# An antibody Fv against a DUF309 protein

The target was the DUF309 domain-containing protein from Megalodesulfovibrio gigas.

Target sequence: MLLQAVAAFNARAYWDCHYLLEPLWLADRNPTRDFFKGLIQVAGGLYHVDRNNRAGAVSLLHKGPAYLRPFAPQCQGLDVAACRIQAAAVLEFVQAVPPALPLPALPDTLRPRL

Starting antibody: VH: EVQLVESGGGLIQPGGSLRLSCVVSGFTLRNYIMSWIRQAPGKGLEWVSVIYTLGYTYYADSVKGRFTISRDSSQNTLYLQMNSLRAEDTAVYYCARYSSSDFAWGQGTLVTVSS VL: DIQMTQSPSPLSASVGDRVTITCQASQDVDGFLNWYQQKPGKAPKLLIHDTNQLQAGVPSRFSGSGSGTDFTFTISSLQPEDIATYYCQQSFTARATFGGGTKVEIK

Modelled complex:
């Protein structure tokens, strides 16, 4: 389940990544519940970037890394520290675009990988 | 063009069984989260069951243990097997496909559970 | 499951009135909140997805807002063709649960 979600994320299938992570998030009753929530929100934020939803992108790219913070540097085989840094870079990119303009395509060099 | 067509509804006695079918076209069934939603006459919409792309299934408490969602990707068909039917299961049953920014619906098939 | 509480139910209003329907989720749905219109004998029609995004062809008198657990659907000036039952739905989870519905009627 987590590996398929990672594959979807790395394939830029962020909507699919969200729903692949959902069963893990809903089933977890431990603090690691927030690890899955953070991943869902990073994916959701990138989804909103690609759909020109600036407000959704800013919100989730802010919240997601915050949920991931306790799980840095690594959790369940994933480089959480890198994920947080990459998400912050995307947030900076989005915030640098004047609000009146549509979001340009996210450069490939900014695309996070898990 | 995305299309979902439900069938298999009808009149059945309490305790009976019925299988609903939803034939889809315009997309690959296995790549989407699929759901059954029902509406009793004069009542609201009730989520019944979901099948995730990886085949995990979940059910509303009211049908758990009696209904089974399944799919046959070779026939592009979603199924709902309904066993131990009760009067309160009387409803129009819709199949639905989740996609980004959309929730596509069929036209529904009526199931009536009555003596 | 995420429970959705919708109010009012039912609602009576006059043509031209501003109509407001509210929906409360039992937990944060990260803006994945949809609004449907259903006319008798028809399947539900999606009007608004993701809180405030109007579907193509939906008149601009329809709008949505909200965040967290609290969401609002508004018809700025009720028209006779808007007589229908309206439902909210969370889609944050694939167990996409619905509010109880609001039947909008003309006085």
């Amino acid at each position: 389940m987590l590996l398929q979600a990672v594959a979807a994320f790395n394939a830029r299938a962020y909507w699919d990544c969200h729903y692949l992570l959902e069963p893990l998030w809903l089933a977890d009753r431990n603090p690691t519940r927030d690890f899955f929530k953070g991943l869902i929100q990073v994916a959701g934020g990138l989804y909103h970037v690609d759909r020109n939803n600036r407000a959704g992108a800013v919100s989730l790219l802010h919240k997601g890394p915050a949920y991931l913070r306790p799980f840095a540097p690594q959790c369940q085989g994933l480089d959480v520290a890198a994920c947080r840094i990459q998400a912050a870079a995307v947030l900076e990119f989005v915030q640098a675009v004047p609000p009146a303009l549509p979001l340009p395509a996210l450069p490939d060099t900014l695309r996070p990988r898990l | 063009e995305v299309q979902l067509v439900e069938s298999g509804g009808g009149l059945i006695q309490p305790g009976g069984s019925l299988r609903l079918s939803c034939v889809v076209s315009g997309f690959t069934l296995r790549n989407y989260i699929m759901s059954w939603i029902r509406q009793a006459p004069g009542k609201g919409l009730e989520w019944v069951s979901v099948i995730y792309t990886l085949g995990y299934t979940y059910y509303a408490d009211s049908v758990k243990g009696r209904f089974t969602i399944s799919r046959d990707s070779s026939q592009n068909t979603l199924y709902l097997q309904m066993n131990s039917l009760r009067a309160e299961d009387t409803a129009v049953y819709y199949c639905a496909r989740y996609s980004s920014s959309d929730f596509a619906w069929g036209q529904g098939t009526l199931v009536t559970v009555s003596s | 499951d995420i429970q959705m509480t919708q109010s009012p139910s039912p609602l009576s209003a006059s043509v031209g009135d501003r109509v407001t329907i509210t929906c409360q989720a039992s937990q944060d749905v990260d803006g994945f909140l949809n609004w449907y219109q259903q006319k008798p004998g028809k399947a539900p029609k999606l009007l608004i997805h993701d809180t405030n995004q109007l579907q193509a062809g939906v008149p601009s008198r329809f709008s949505g807002s909200g965040s967290g657990t609290d969401f609002t659907f508004t018809i700025s000036s009720l028209q006779p063709e808007d007589i229908a039952t309206y439902y909210c739905q969370q889609s944050f989870t694939a167990r996409a649960t619905f509010g109880g519905g609001t039947k909008v009627e003309i006085k």

Every structure and binding effect I describe was computed, and none was measured.

## The light chain around His18

Let's begin with L:F92I. (H: and L: mark the antibody's heavy and light chains, each numbered sequentially; unprefixed residues are the target's.) In CDR-L3, L:Phe92 lay against His18 and Trp25, and its backbone hydrogen-bonded to His18. I'd call this mutation a heavy loser for predicted binding. The complex could not be modelled reliably, but I suspect branched isoleucine could not replace a flat ring against those aromatic residues.

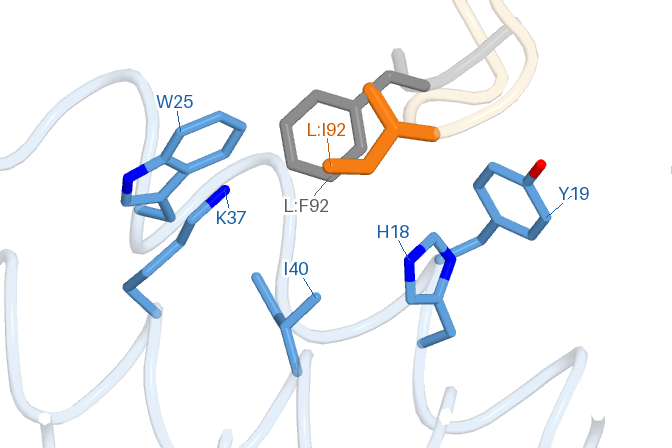
L:F92I near His18 and Trp25, with the old side chain gray, the new one orange and the target's residues blue. Here and below, any dashes link polar atoms that lie close in one sampled model; only those that persist from model to model count as bonds in the text.

Next came L:F32Q in CDR-L1, where the phenylalanine also touched His18. Predicted binding was far worse than that of the working design, still our starting antibody. Again no trustworthy pose emerged. Flexible, polar glutamine probably gave up useful ring contact.

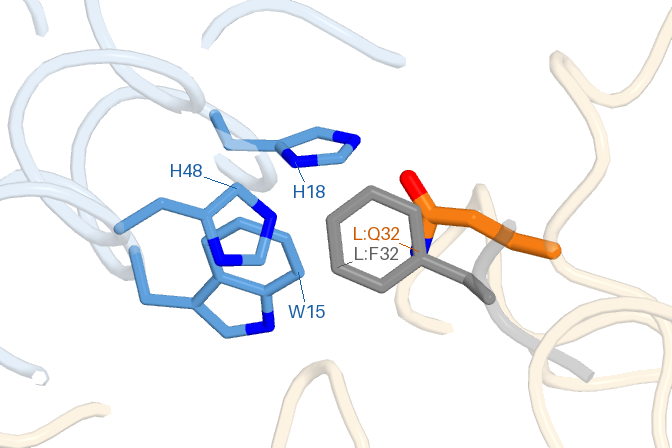
L:F32Q beside Trp15, His18 and His48.

## The heavy chain toward Trp15 and Arg51

One candidate combined H:I33F, H:Y98L, H:S100W and L:R95V. H:Ile33 had touched Tyr19, while H:Tyr98 and H:Ser100 met Trp15. The serine's backbone also bonded to Arg51, and L:Arg95 grazed Glu22. Following these mutations, the antibody was predicted to bind much more weakly. The added bulk may have caused crowding, but without a dependable pose I couldn't blame any one change.

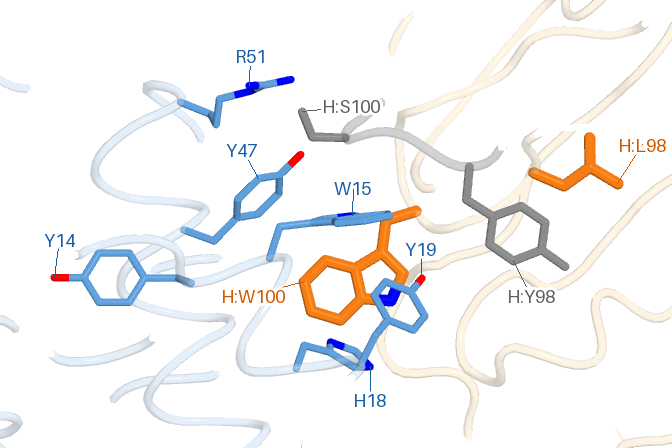
H:S100W and H:Y98L laid onto the earlier design's pose, near Trp15, Tyr19 and Arg51.

H:S101R replaced a CDR-H3 serine that only brushed Arg51. I'd call it a predicted winner, and it entered the working design. The new arginine lay against Arg51, bringing like charges close. Arginines can stack their flat ends, so the added contact may have outweighed the repulsion.

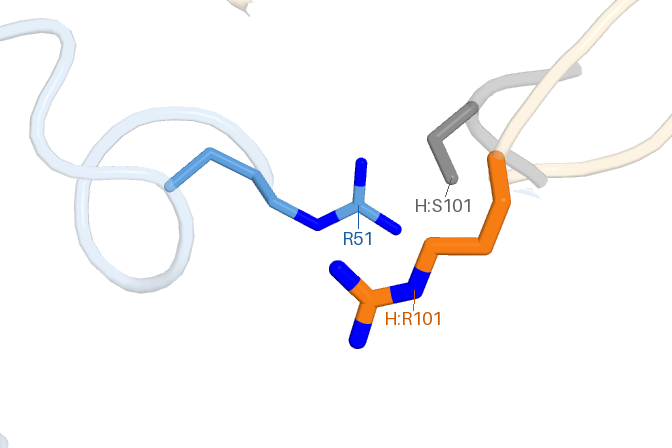
H:S101R beside Arg51, with the old antibody laid onto the new pose.

## The edges of the site

Then came H:T53K, H:Y56I, L:D30E and L:T93L together. In CDR-H2, H:Thr53 had skimmed Leu20, and H:Tyr56 had covered Met1 and Pro23. L:Asp30 touched Leu60 and hydrogen-bonded to Gln41 and, through its backbone, His48. L:Thr93 rested on Glu22.

Predicted binding was better than that of the working design, so all four were carried forward. H:Lys53 formed a salt bridge with Asp16, and the longer L:Glu30 added one with Lys37. L:Leu93 extended to Leu26, H:Ile56 kept only Pro23, and H:Ile33 picked up Trp15. Charge pairing and new hydrophobic contact plausibly helped, though I couldn't divide the credit.

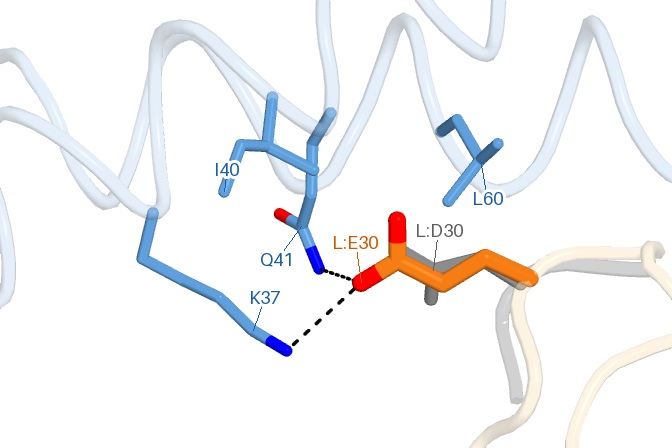
L:D30E among Lys37, Ile40, Gln41 and Leu60.

L:Q27Y changed a CDR-L1 glutamine that scarcely reached Trp25. Following it, the antibody was expected to bind about as strongly as before, and the glutamine stayed. The tyrosine leaned on Trp25 and hydrogen-bonded to Lys37, so these extra contacts did not explain the outcome.

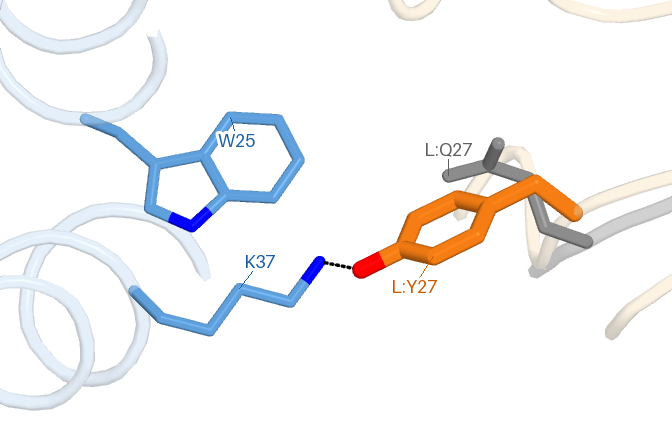
L:Q27Y beside Trp25 and Lys37.

In CDR-L2, L:Q53N shortened a side chain that touched Arg51 and bonded to its backbone. I'd call this a winner for predicted binding, and it joined the working design. Asparagine kept the contact but lost the hydrogen bond. Perhaps the shorter amide fitted more easily, but the contacts alone did not account for the gain.

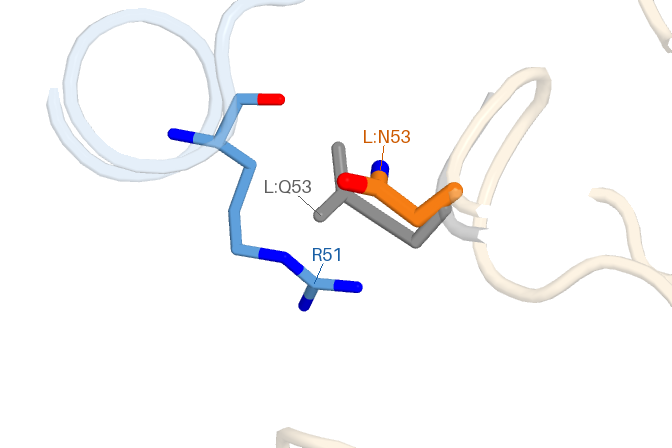
L:Q53N beside Arg51.

The next candidate carried H:Y52H, H:I56T, L:N52S and L:L93F. H:Tyr52 had spanned Tyr19, Glu22 and Pro23, hydrogen-bonding to Glu22. H:Ile56 touched Pro23, L:Asn52 bonded to the backbone of the target's Asn52, and L:Leu93 met Glu22 and Leu26.

Computed binding was worse than that of the working design. Histidine kept the Glu22 bond and added one to Tyr19's backbone, threonine stayed on Pro23, and phenylalanine traded Glu22 for Trp25. The serine made no lasting contact, and L:Glu30 left Lys37 and Gln41 for Lys63. Either loss might have mattered.

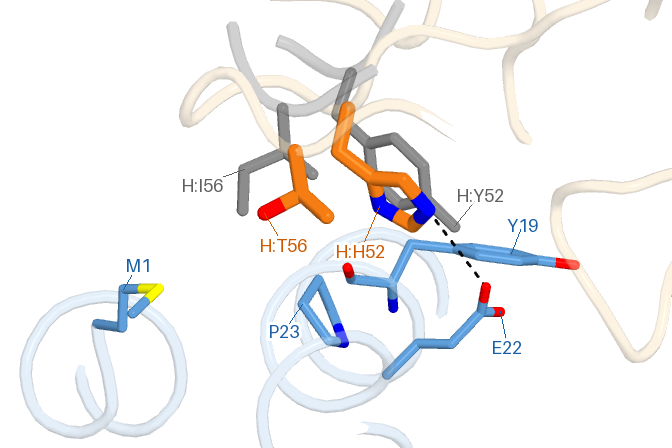
H:Y52H and H:I56T near Met1, Tyr19, Glu22 and Pro23.

L:N52H, on its own, replaced that asparagine bonded to the backbone of the target's Asn52. Following it, the antibody was predicted to bind more weakly. Histidine touched the target's Asn53 but lost the bond, while L:Asn53 left Arg51 and L:Leu93 left Leu26. Since serine had also missed the bond, asparagine probably had the reach and geometry to make it.

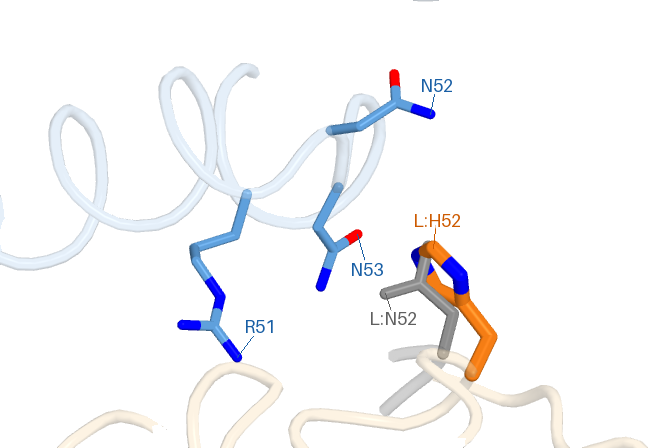
L:N52H near the target's Arg51, Asn52 and Asn53.

L:E30V replaced the glutamate that engaged Lys37, Gln41, His48 and Leu60. I'd call it a predicted loser. Valine retained Leu60 and the backbone bond to His48, but could neither pair with Lys37 nor hydrogen-bond to Gln41. That suggested the carboxylate itself was useful.

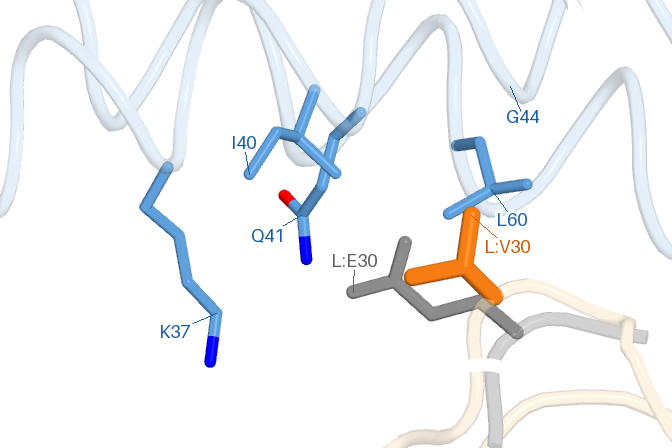
L:E30V among Lys37, Gln41 and Leu60.

## Along Trp15, His18 and Tyr19

Now take H:Y52I, H:Y98S, L:F32Y and L:R95N together. H:Tyr52 had covered Tyr19, Glu22 and Pro23, and H:Tyr98 had met Trp15. L:Phe32 by now touched both His18 and Tyr47, while L:Arg95 grazed Leu26.

Predicted binding was on par with that of the working design, which stayed unchanged. L:Tyr32 preserved the ring's contacts, and H:Ser98 still reached Trp15. H:Ile52 lost the Glu22 bond and only skimmed its neighbours, and L:Asn95 made no steady contact. H:Ser100 and L:Leu93 lost contacts too. Either these losses mattered little or another change offset them.

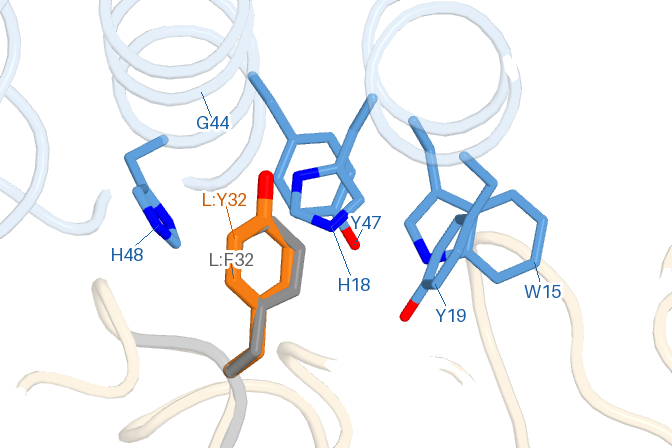
L:F32Y among His18, Tyr47 and His48.

H:L54V trimmed a CDR-H2 leucine lying against Met1 and Leu20. Following it, modelled binding was about as strong as before, and the leucine stayed. Valine kept only Met1, while H:Tyr58 gained Leu26. The Leu20 contact seemed dispensable, or perhaps was compensated.

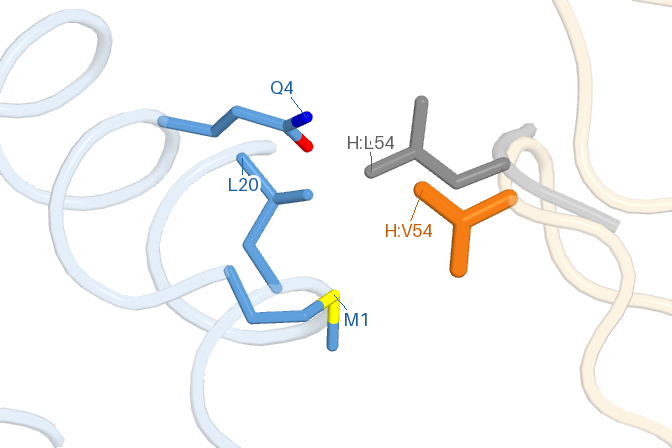
H:L54V near Met1, Gln4 and Leu20.

H:I33M changed the CDR-H1 isoleucine touching Trp15 and Tyr19. I'd call it neutral for predicted binding, and it was not kept. Methionine held only Tyr19, and H:Tyr58 replaced L:Leu93 against Leu26. This spot apparently tolerated another hydrophobic side chain of similar size.

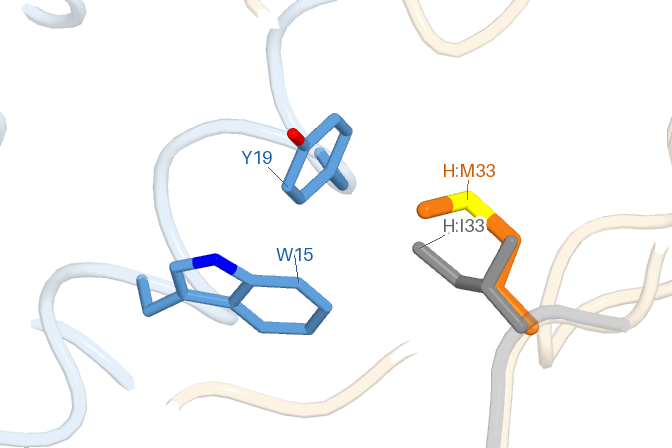
H:I33M beside Trp15 and Tyr19.

L:F32D put an acid in place of the ring against His18 and Tyr47. Predicted binding was far worse than that of the working design. No credible pose came back, but aspartate would probably cover little of those rings, and burying its charge would be costly.

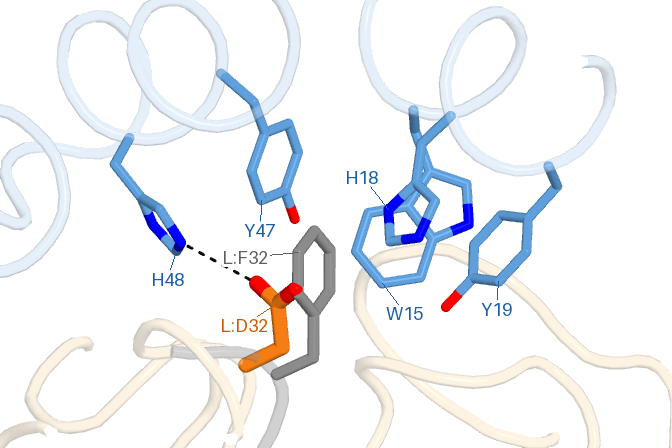
L:F32D near His18, Tyr47 and His48.

Another candidate combined H:Y52W, L:N53F, L:S91R and L:L93M. H:Tyr52 had engaged Tyr19, Glu22 and Pro23, and L:Asn53 had touched Arg51. L:Ser91 bonded to Tyr19 through its backbone, and L:Leu93 met Glu22 and Leu26.

Following these mutations, the antibody was expected to bind far more weakly. Tryptophan kept only Tyr19, phenylalanine stayed on Arg51, and methionine traded Glu22 for Trp25. Arginine retained the backbone bond and added Trp15 and Tyr47. Several larger side chains may have strained the fit, but none was isolated.

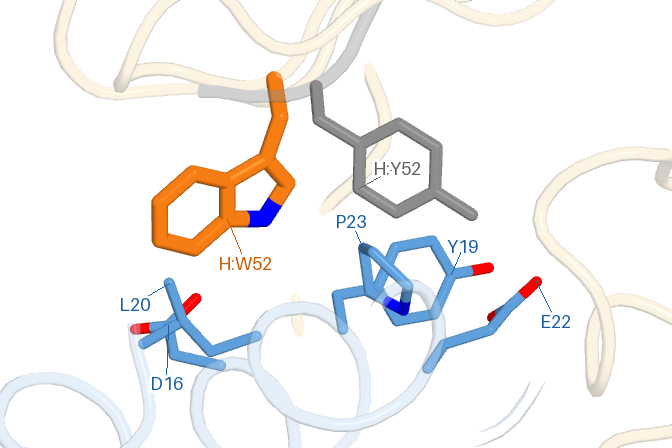
H:Y52W near Tyr19, Glu22 and Pro23.

H:I33F, H:Y52R, H:Y98E and H:S99Y also came together. H:Ile33 had touched Trp15 and Tyr19, and H:Tyr52 had spanned Tyr19, Glu22 and Pro23. H:Tyr98 rested on Trp15, which H:Ser99 merely brushed.

I'd call this set a loser for predicted binding. H:Phe33 kept the old contacts, H:Arg52 formed a salt bridge with Glu22, and H:Tyr99 met Trp15 and bonded to Asp16. However, H:Glu98 had no steady partner, and CDR-H2 lost its contacts with Leu20 and Pro23. The new polar bonds perhaps could not repay the lost packing.

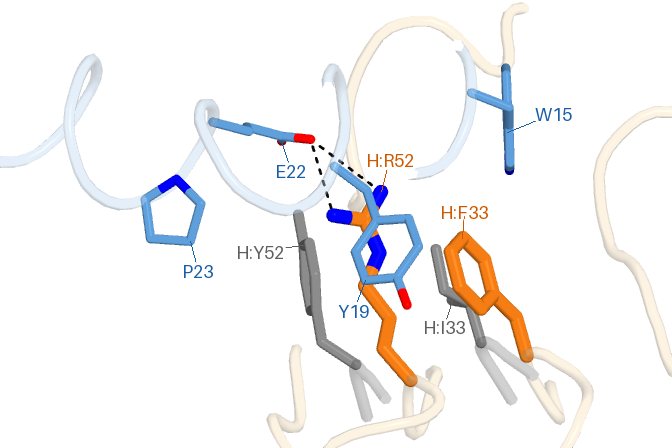
H:Y52R and H:I33F near Trp15, Tyr19, Glu22 and Pro23.

L:F32E returned to the ring against His18 and Tyr47. Computed binding was far worse than that of the working design. Glutamate hydrogen-bonded to His18 but lost the ring's packing, and L:Asn52, L:Asn53 and L:Leu93 lost contacts as well. Taken with glutamine, aspartate and tyrosine, this suggested that the position needed an aromatic face.

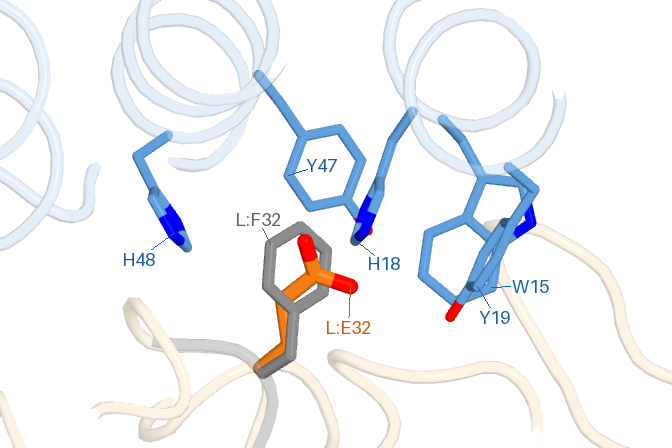
L:F32E among His18, Tyr47 and His48.

## The whole interface

The best design carried H:T53K, H:Y56I, H:S101R, L:D30E, L:Q53N and L:T93L. Its interface was confidently modelled, and its predicted binding was far better than that of the starting antibody.

Final antibody: VH: EVQLVESGGGLIQPGGSLRLSCVVSGFTLRNYIMSWIRQAPGKGLEWVSVIYKLGITYYADSVKGRFTISRDSSQNTLYLQMNSLRAEDTAVYYCARYSSRDFAWGQGTLVTVSS VL: DIQMTQSPSPLSASVGDRVTITCQASQDVEGFLNWYQQKPGKAPKLLIHDTNNLQAGVPSRFSGSGSGTDFTFTISSLQPEDIATYYCQQSFLARATFGGGTKVEIK

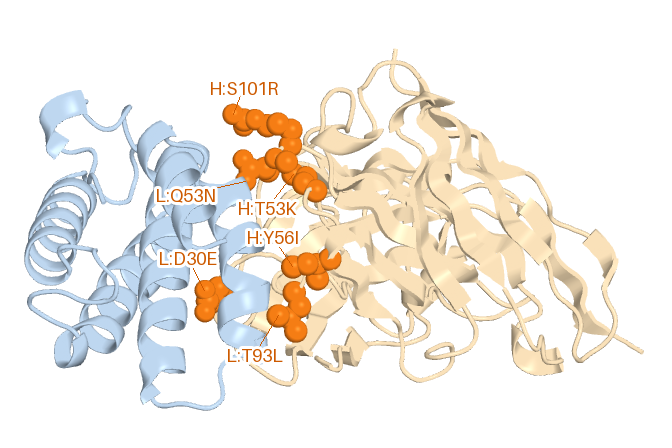
The final complex, with the target pale blue, the antibody pale orange and the changed side chains as orange spheres.

So what did this target want? Above all, the predictions favored aromatic rings around His18: L:Phe92 toward Trp25, and L:Phe32 toward Tyr47, where tyrosine passed within a combination. Around these, they favored glutamate at L:30 for Lys37 and Gln41, asparagine at L:52 and L:53, and arginine at H:101 against Arg51. Lysine at H:53 facing Asp16, isoleucine at H:56 on Pro23 and leucine at L:93 on Leu26 were favored only as part of a group.

H:33 and H:54 accepted modest hydrophobic swaps. H:Tyr52 and H:Tyr98 contacted the target, though neither proved indispensable. The predictions argued against trading the ring at L:32 for an acid or amide, or the one at L:92 for isoleucine. They also disfavored giving up the polar bonds at L:30 and L:52 and, less certainly, adding several bulky side chains at once.